# A nanobody against a sigma-70 region 4 domain

The target was an RNA polymerase sigma-70 region 4 domain-containing protein from an Oscillospiraceae bacterium: MDKQEQKKQYLSAYLLQEAKIERLKRMIDKNPANEKLYKEYIEKSQKIRTEIEEKISAVDDELLSELLFQKYVFGHTLEQVGYIINYSKRQTERLHRKALEKLIL

The starting binder was a 117-residue nanobody: QVQLAESGGGLVQPGGSLRLSCSASGGTDDIYKMGWYRQAPGKQRELVASIILLSKPYTNYADSVKGRFTISRDNVEKRVYLEMNNLKPEDTAVYYCNARTRNGYYWGQGTQVTVSS

The site was largely helical, with the target's Phe69 and Phe74 offering a hydrophobic patch among the acidic Glu53, Glu54, Glu62 and Glu66. The binder's Tyr32, Ile52 and Leu54 covered the patch, and CDR2 continued along target Thr50, Glu53 and Glu54. Binder Lys33, Tyr37 and Arg100 engaged target Glu62, while the CDR3 backbone hydrogen-bonded to target Gln70 and the loop residue His76.

Residues are numbered sequentially along each chain, without an antibody scheme. However plausible, the structures and binding effects described here were all computed rather than measured.

## CDR2 and the phenylalanine patch

The binder bearing Ser55Thr was predicted to outperform the starting sequence. In CDR2, the serine had hydrogen-bonded to target Thr50 and Glu53, and its backbone had also bonded to Glu53. Threonine preserved these bonds and added packing against target Arg49 and Glu53. Its methyl group probably filled space while leaving the hydroxyl in place, although contacts also shifted in CDR1 and CDR3. This variant became the parent sequence, the best so far and the basis for further mutation.

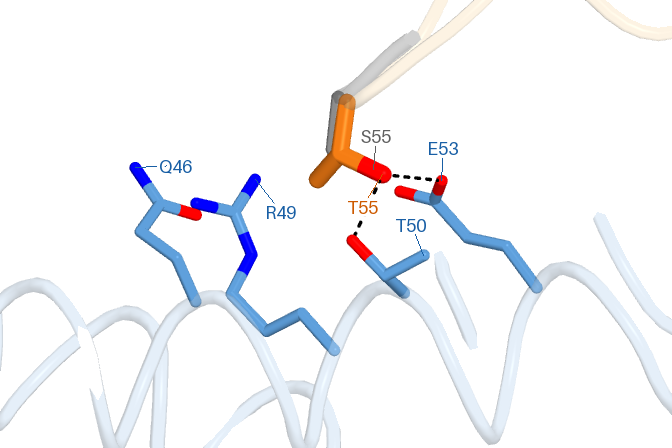
Ser55Thr is shown with the old side chain in gray, the new one in orange, and target Gln46, Arg49, Thr50 and Glu53 in blue. Only one of the repeated predictions is pictured each time, with dashes for its possible hydrogen bonds; the description keeps to bonds found in a majority of the models.

The predicted affinity conferred by Tyr32Phe/Ile52Met trailed far behind that of the parent sequence. Binder Tyr32, in CDR1, had hydrogen-bonded to target Gln70 and rested on Phe74, while binder Ile52 lay against target Phe69. The variant could not be placed reliably on the target. Either the missing hydroxyl or the longer, more flexible methionine could have been responsible.

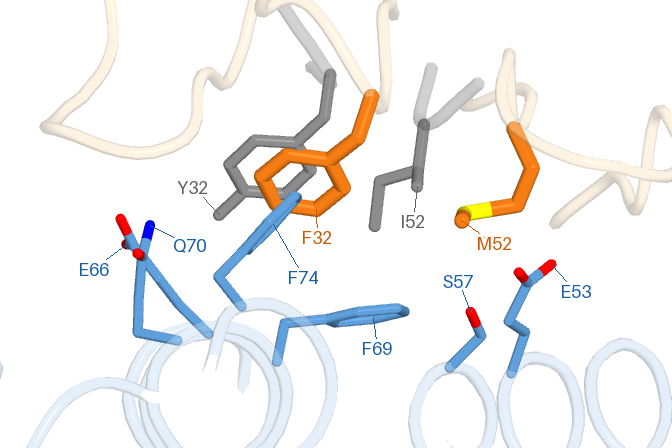
Tyr32Phe/Ile52Met is shown with target Glu66, Phe69, Gln70 and Phe74.

When Leu54Trp/Arg102Val was introduced into the parent sequence, modelled binding declined sharply. Binder Leu54 had nestled among target Glu53, Phe69, Val73 and Phe74. In CDR3, Arg102 had leaned on target Phe74 and bonded through its backbone to His76. No convincing complex emerged. Tryptophan may have been too bulky, or the branched valine may have disturbed CDR3, but the effects could not be separated.

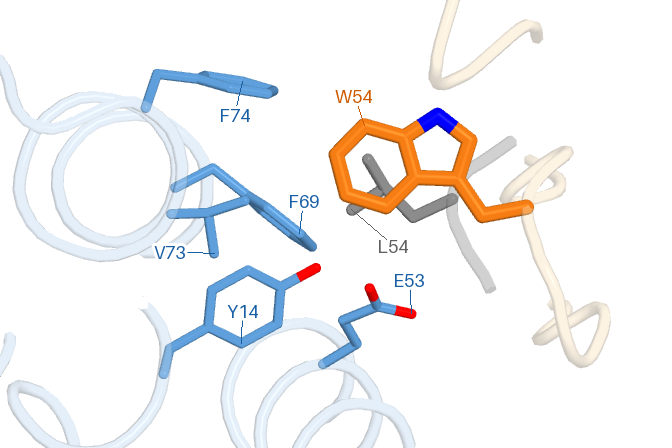
Leu54Trp is shown among target Tyr14, Glu53, Phe69, Val73 and Phe74.

The binder bearing Ile52Val outperformed the parent sequence in the predictions. Valine, one carbon smaller, still sat against target Phe69. Binder Tyr32 gained contact with that ring while giving up its bond to target Gln70, and binder Asn60 formed a hydrogen bond to the backbone of target Ser57. Some packing by binder Leu54 and Lys56 was lost, but the smaller side chain may have let the surfaces settle together more comfortably. The mutation was carried forward.

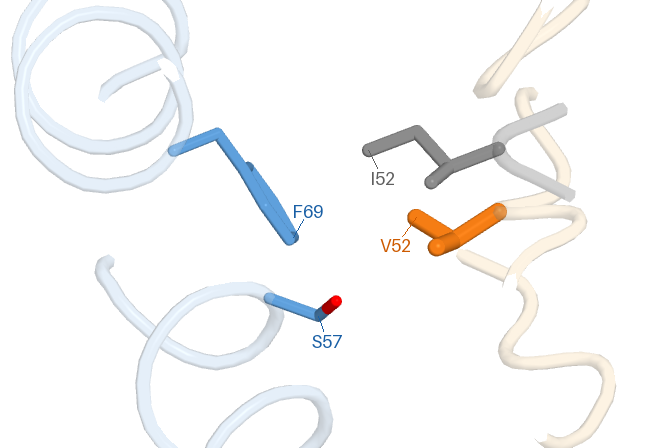
Ile52Val is shown beside target Ser57 and Phe69.

The computed affinity conferred by Leu54Asp fell far below that of the parent sequence. Leucine had contacted target Glu53 and Phe69, whereas the aspartate variant had no well-defined binding mode. A carboxylate here would presumably have had to shed water beside an aromatic ring while also facing another acid.

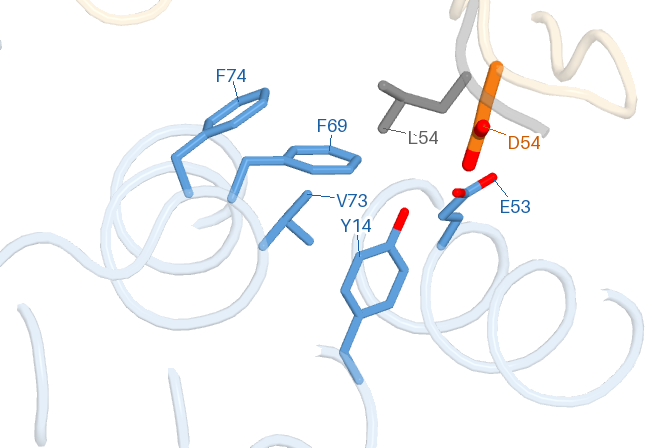
Leu54Asp is overlaid on the parent's pose, with target Glu53, Phe69, Val73 and Phe74.

## The Glu53 helix and the neighbouring aromatic contacts

When Tyr58Ile/Asn103Tyr was introduced, predicted binding improved. In CDR2, Tyr58 had lain across target Glu54, Ser57 and Ala58; isoleucine instead met Glu53 and Glu54, and binder Lys56 gained a salt bridge to target Glu54. In CDR3, Asn103 had only grazed target Gln70, His76 and Ile84, and tyrosine merely brushed Ile84. A compact hydrophobic residue may have suited the aliphatic stems of the glutamates, but neither mutation was tested alone. Both entered the parent sequence.

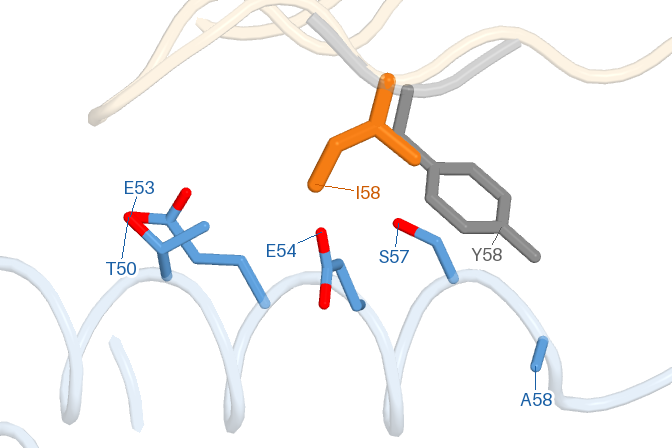
Tyr58Ile is shown with target Glu53, Glu54, Ser57 and Ala58.

The binder bearing Tyr32Leu/Lys56Ser was predicted to underperform the parent sequence badly. Binder Tyr32 had hydrogen-bonded to target Glu66 and contacted both phenylalanines, while binder Lys56 lay on target Thr50 and paired with Glu54. The variant found no dependable orientation, plausibly because it gave up an aromatic ring, its hydroxyl and a complementary charge at once.

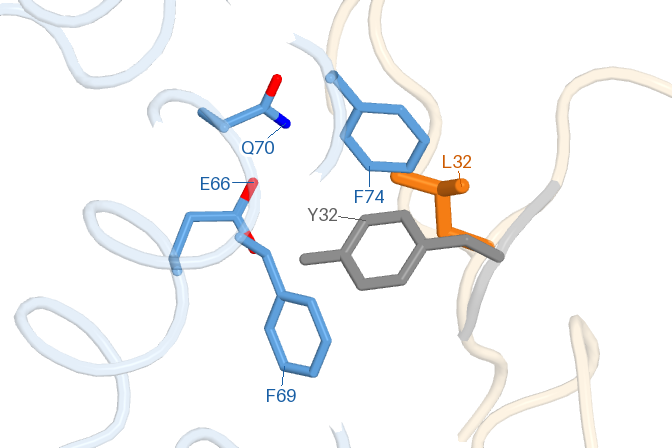
Tyr32Leu is overlaid on the parent's pose, with target Glu66, Phe69, Gln70 and Phe74.

The affinity expected from Val52Ala/Leu54Lys trailed that of the parent sequence by a wide margin. Both original residues had contacted target Phe69, and the leucine also reached Glu53 and Phe74. Alanine only skimmed target Ser57, and lysine scarcely reached Glu53. The binder shifted: its Lys33 and Ser50 engaged target Glu62 in place of its Tyr37, and its Thr55 lost the hydrogen bond to target Thr50. Added positive charge apparently could not compensate for uncovering the hydrophobic patch.

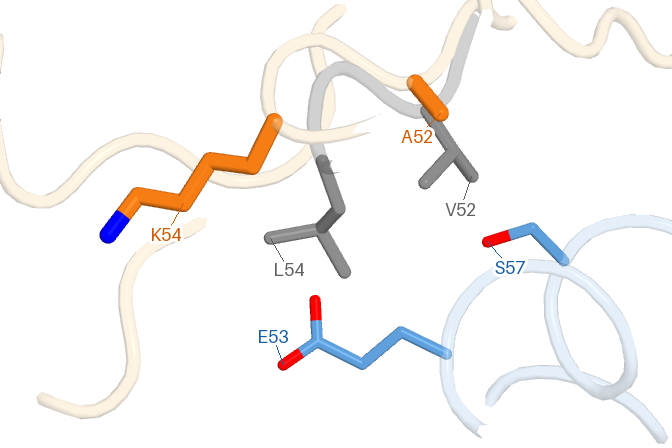
Val52Ala/Leu54Lys is shown with target Glu53 and Ser57, the parent being overlaid on the variant's pose.

## CDR3 along Phe74, His76 and Ile84

When Arg102Leu was introduced, computed binding declined steeply. Leucine still lay against target Phe74, but the backbone hydrogen bond to target His76 disappeared, as did the packing of binder Thr55 on target Thr50. Hydrophobic contact alone seemed insufficient here, and the lost backbone bond was a likely contributor.

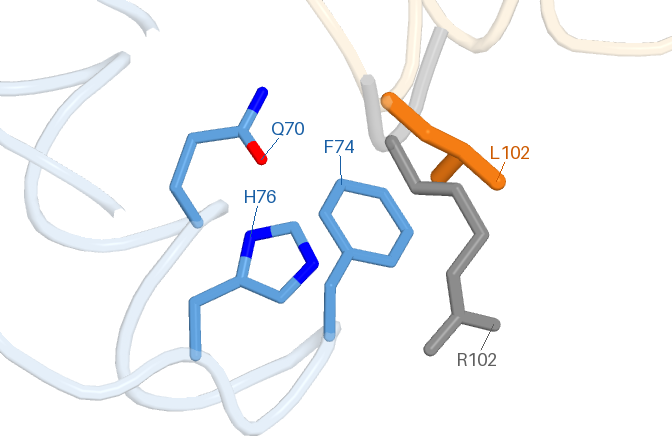
Arg102Leu is shown with target Gln70, Phe74 and His76.

The binder bearing Leu54Ile/Arg102Pro was predicted to perform much like the parent sequence, and was not retained. Isoleucine kept contact with target Glu53 and Phe69, though not Phe74, and binder Lys33 gained a salt bridge to target Glu62. Proline preserved both the contact with target Phe74 and the backbone bond to His76. Since proline has no amide hydrogen, that bond presumably used its carbonyl.

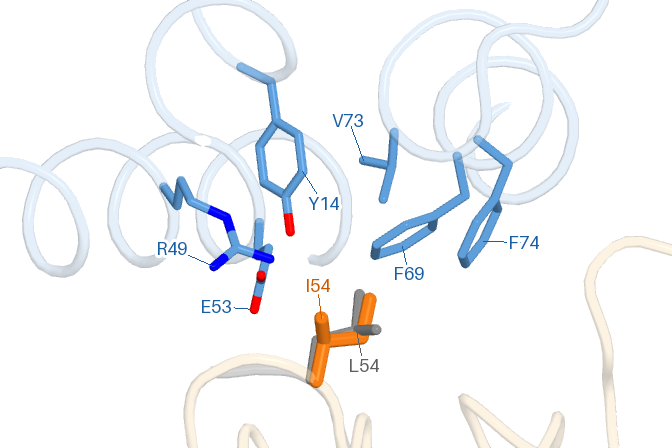
Leu54Ile is shown among target Glu53, Phe69, Val73 and Phe74.

The modelled affinity conferred by Tyr105Asp was far below that of the parent sequence. This CDR3 tyrosine had made only glancing contact with target Ile84 and Asn86, yet the variant could not be positioned with any certainty. Those contacts did not explain so large a loss; repulsion from the acidic site or an altered loop conformation might have.

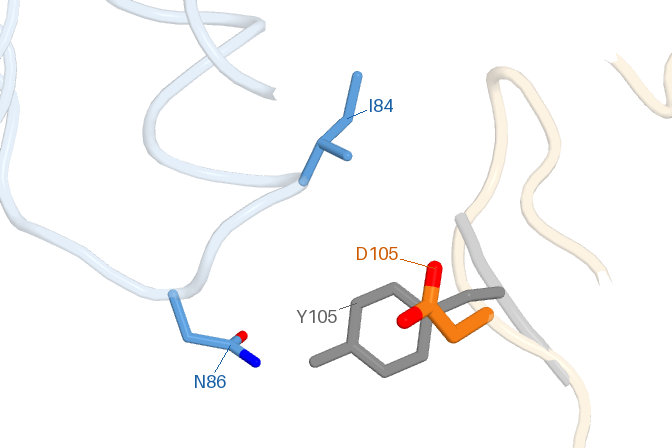
Tyr105Asp is overlaid on the parent's pose, near target Ile84 and Asn86.

When Arg102His was introduced, predicted binding held roughly steady. Like arginine, histidine rested on target Phe74 and kept the backbone bond to His76, and binder Tyr103 now also lay against that target histidine. The guanidinium group thus appeared dispensable. With no clear gain, the parent sequence kept arginine.

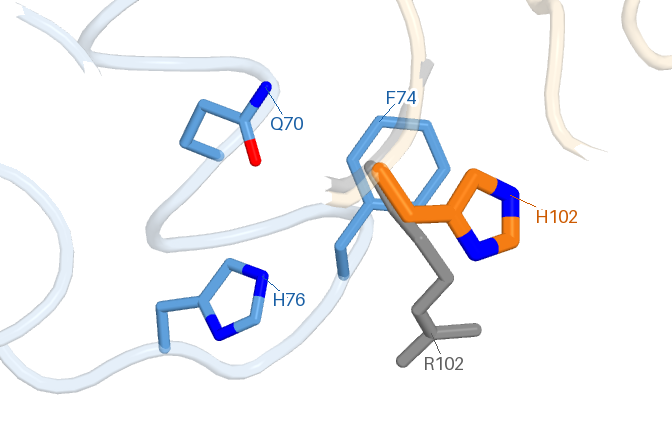
Arg102His is shown with target Gln70, Phe74 and His76.

## The three loops across the acidic face

The binder bearing Ile58Gly/Tyr103Pro greatly underperformed the parent sequence in the predictions. Binder Ile58 had covered target Glu53 and Glu54, while binder Tyr103 only brushed target Ile84. No credible bound arrangement remained. Glycine removed a packing side chain and proline restricted the CDR3 backbone, so either loop could have suffered.

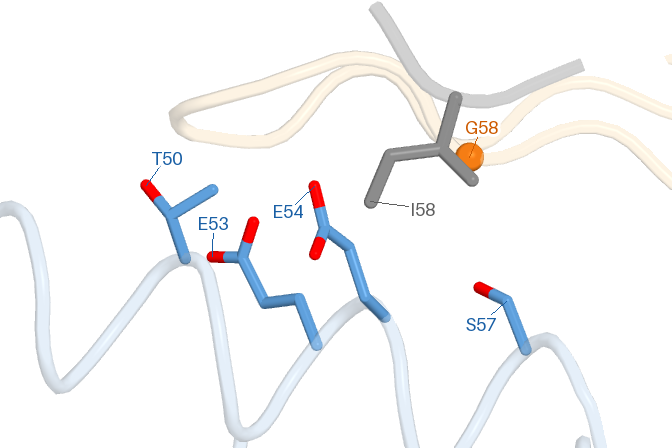
Ile58Gly is shown with target Thr50, Glu53, Glu54 and Ser57.

The predicted affinity conferred by Tyr32Arg/Lys56Arg lagged far behind that of the parent sequence. Binder Tyr32 had linked target Glu66 with the phenylalanine patch, and binder Lys56 had paired with target Glu54. Arginines might seem suited to those acids, but the variant had no trustworthy placement. Loss of the tyrosine was a reasonable suspect, although it had never been mutated alone.

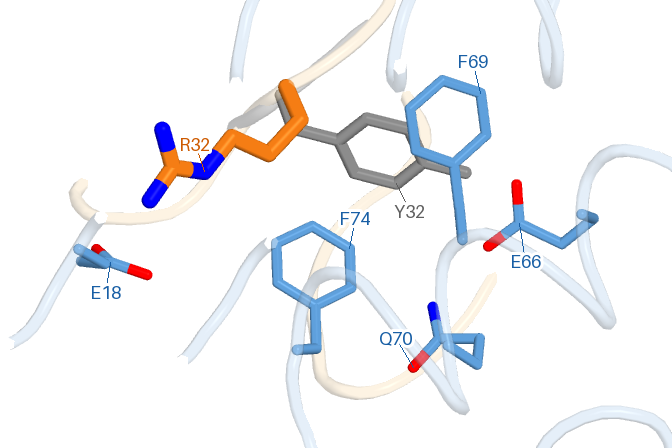
Tyr32Arg is shown with target Glu18, Glu66, Phe69, Gln70 and Phe74.

When Arg102Asp/Tyr105Lys was introduced, modelled binding dropped severely. In the parent sequence, Arg102 had engaged target Phe74 and His76, and Tyr105 had skirted target Ile84 and Asn86. The variant's complex was too uncertain to interpret. Aspartate would probably make a poor partner for a phenyl ring, but the lysine could also have contributed.

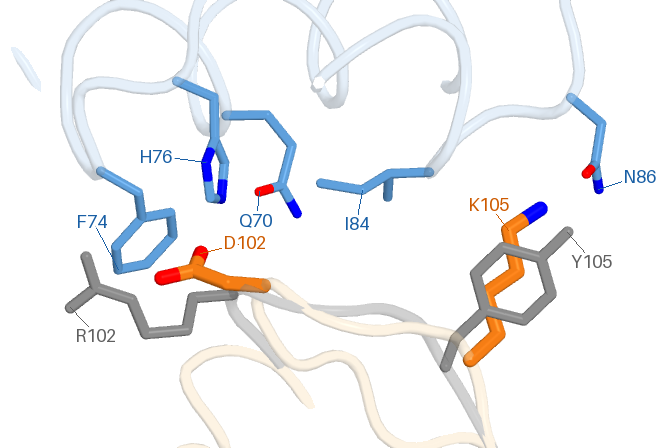
Arg102Asp/Tyr105Lys is overlaid on the parent's pose, with target Gln70, Phe74, His76, Ile84 and Asn86.

## The CDR3 backbone and the rim of the site

The binder bearing Thr101Val was predicted to underperform the parent sequence. Replacing the hydroxyl with a methyl left the backbone hydrogen bond to target Gln70 intact, and the backbone of binder Arg102 also gained a bond to that glutamine. The contacts therefore did not explain the decline. The hydroxyl may have supported the loop or favored exposure to water.

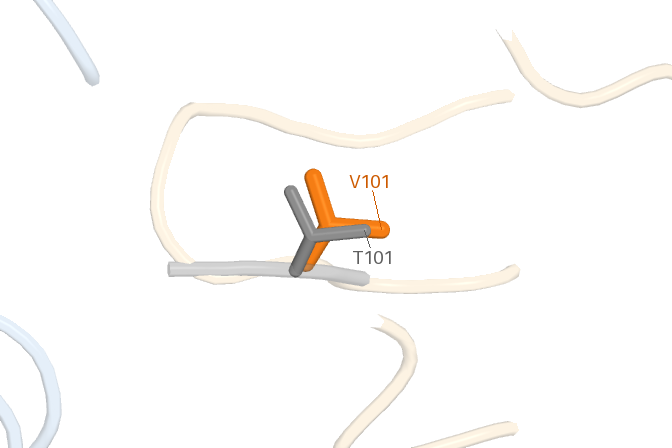
Thr101Val is shown with no target residue near enough to be drawn.

The computed affinity conferred by Pro57Asp/Tyr105Asn exceeded that of the parent sequence. Binder position 57, in CDR2, made no persistent target contact before or after. At position 105, a faint contact with target Ile84 and Asn86 gave way to a faint one with Glu66. Binder Lys33 gained a salt bridge to target Glu62, but that bridge had also appeared in variants that did not improve. The benefit may have been indirect and could not be assigned to either mutation. Both were carried forward.

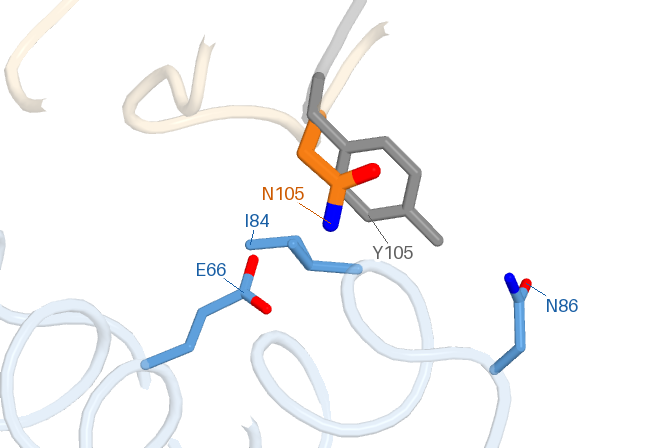
Tyr105Asn is shown with target Glu66, Ile84 and Asn86.

When Ile58Val/Gly104Arg was introduced, predicted binding declined. Valine retained the isoleucine's contact with target Glu54 but no longer reached Glu53. Arginine, like the glycine before it, hardly met target Ile84, while binder Arg102 gained a backbone bond to target Gln70. Reduced CDR2 packing or the loss of glycine's flexibility in CDR3 could have accounted for the result.

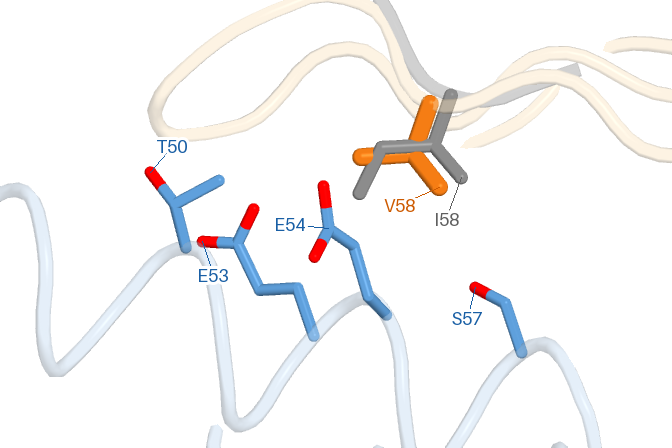
Ile58Val is shown with target Thr50, Glu53, Glu54 and Ser57.

The binder bearing Arg102Ser was predicted to perform about as well as the parent sequence. Even this small side chain maintained contact with target Phe74, and the backbone bond to His76 survived, again suggesting that backbone placement mattered more than positive charge. The mutation was not adopted.

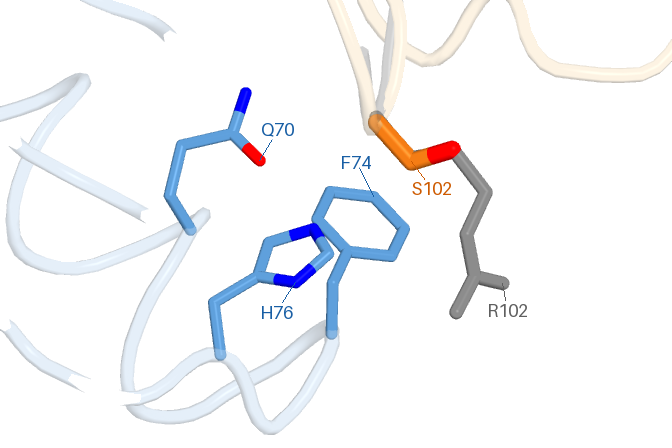
Arg102Ser is shown with target Gln70, Phe74 and His76.

## The interface as a whole

The best design carried Ile52Val/Ser55Thr/Pro57Asp/Tyr58Ile/Asn103Tyr/Tyr105Asn. It was predicted to bind far better than the starting nanobody, with a confidently modelled interface.

Its sequence was: QVQLAESGGGLVQPGGSLRLSCSASGGTDDIYKMGWYRQAPGKQRELVASIVLLTKDITNYADSVKGRFTISRDNVEKRVYLEMNNLKPEDTAVYYCNARTRYGNYWGQGTQVTVSS

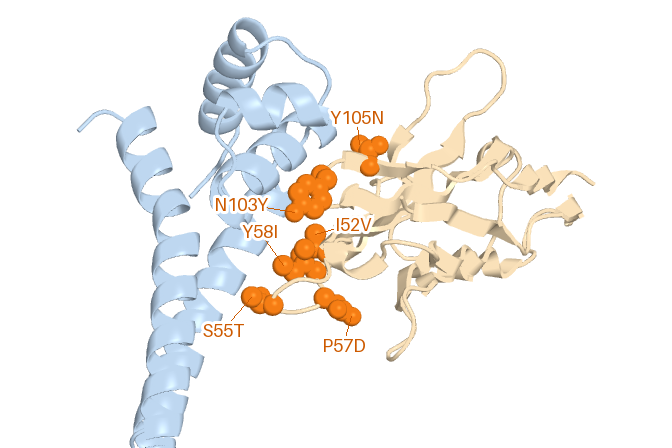
The final complex is shown with the target in pale blue, the binder in pale orange, and side chains that differ from the start as orange spheres.

The predictions favored a binder that covered target Phe69 and Phe74 with closely fitted hydrophobic groups: tyrosine at binder position 32, valine at 52 and leucine, or perhaps isoleucine, at 54. Along the target helix from Arg49 to Glu54, they favored binder Thr55 for hydrogen bonding and packing, accompanied by Lys56 for a salt bridge and Ile58 for nonpolar contact. Binder Lys33, Tyr37 and Leu47 met target Glu62, and binder Arg100 paired with target Glu66, although these positions were never varied.

In CDR3, the favored designs kept backbone hydrogen bonds from binder positions 101 and 102 to target Gln70 and His76. Threonine was preferred to valine at 101, while 102 accepted arginine, histidine, serine and, in a double mutant, proline.

The predictions argued most directly against aspartate at binder positions 54 or 105 and leucine at 102. Paired mutations also cautioned against replacing Tyr32, putting tryptophan or lysine at 54, or shrinking Ile58. Acidic as the site was, the favored binder used positive charge around the phenylalanine patch and kept its hydrophobic cover over the rings themselves.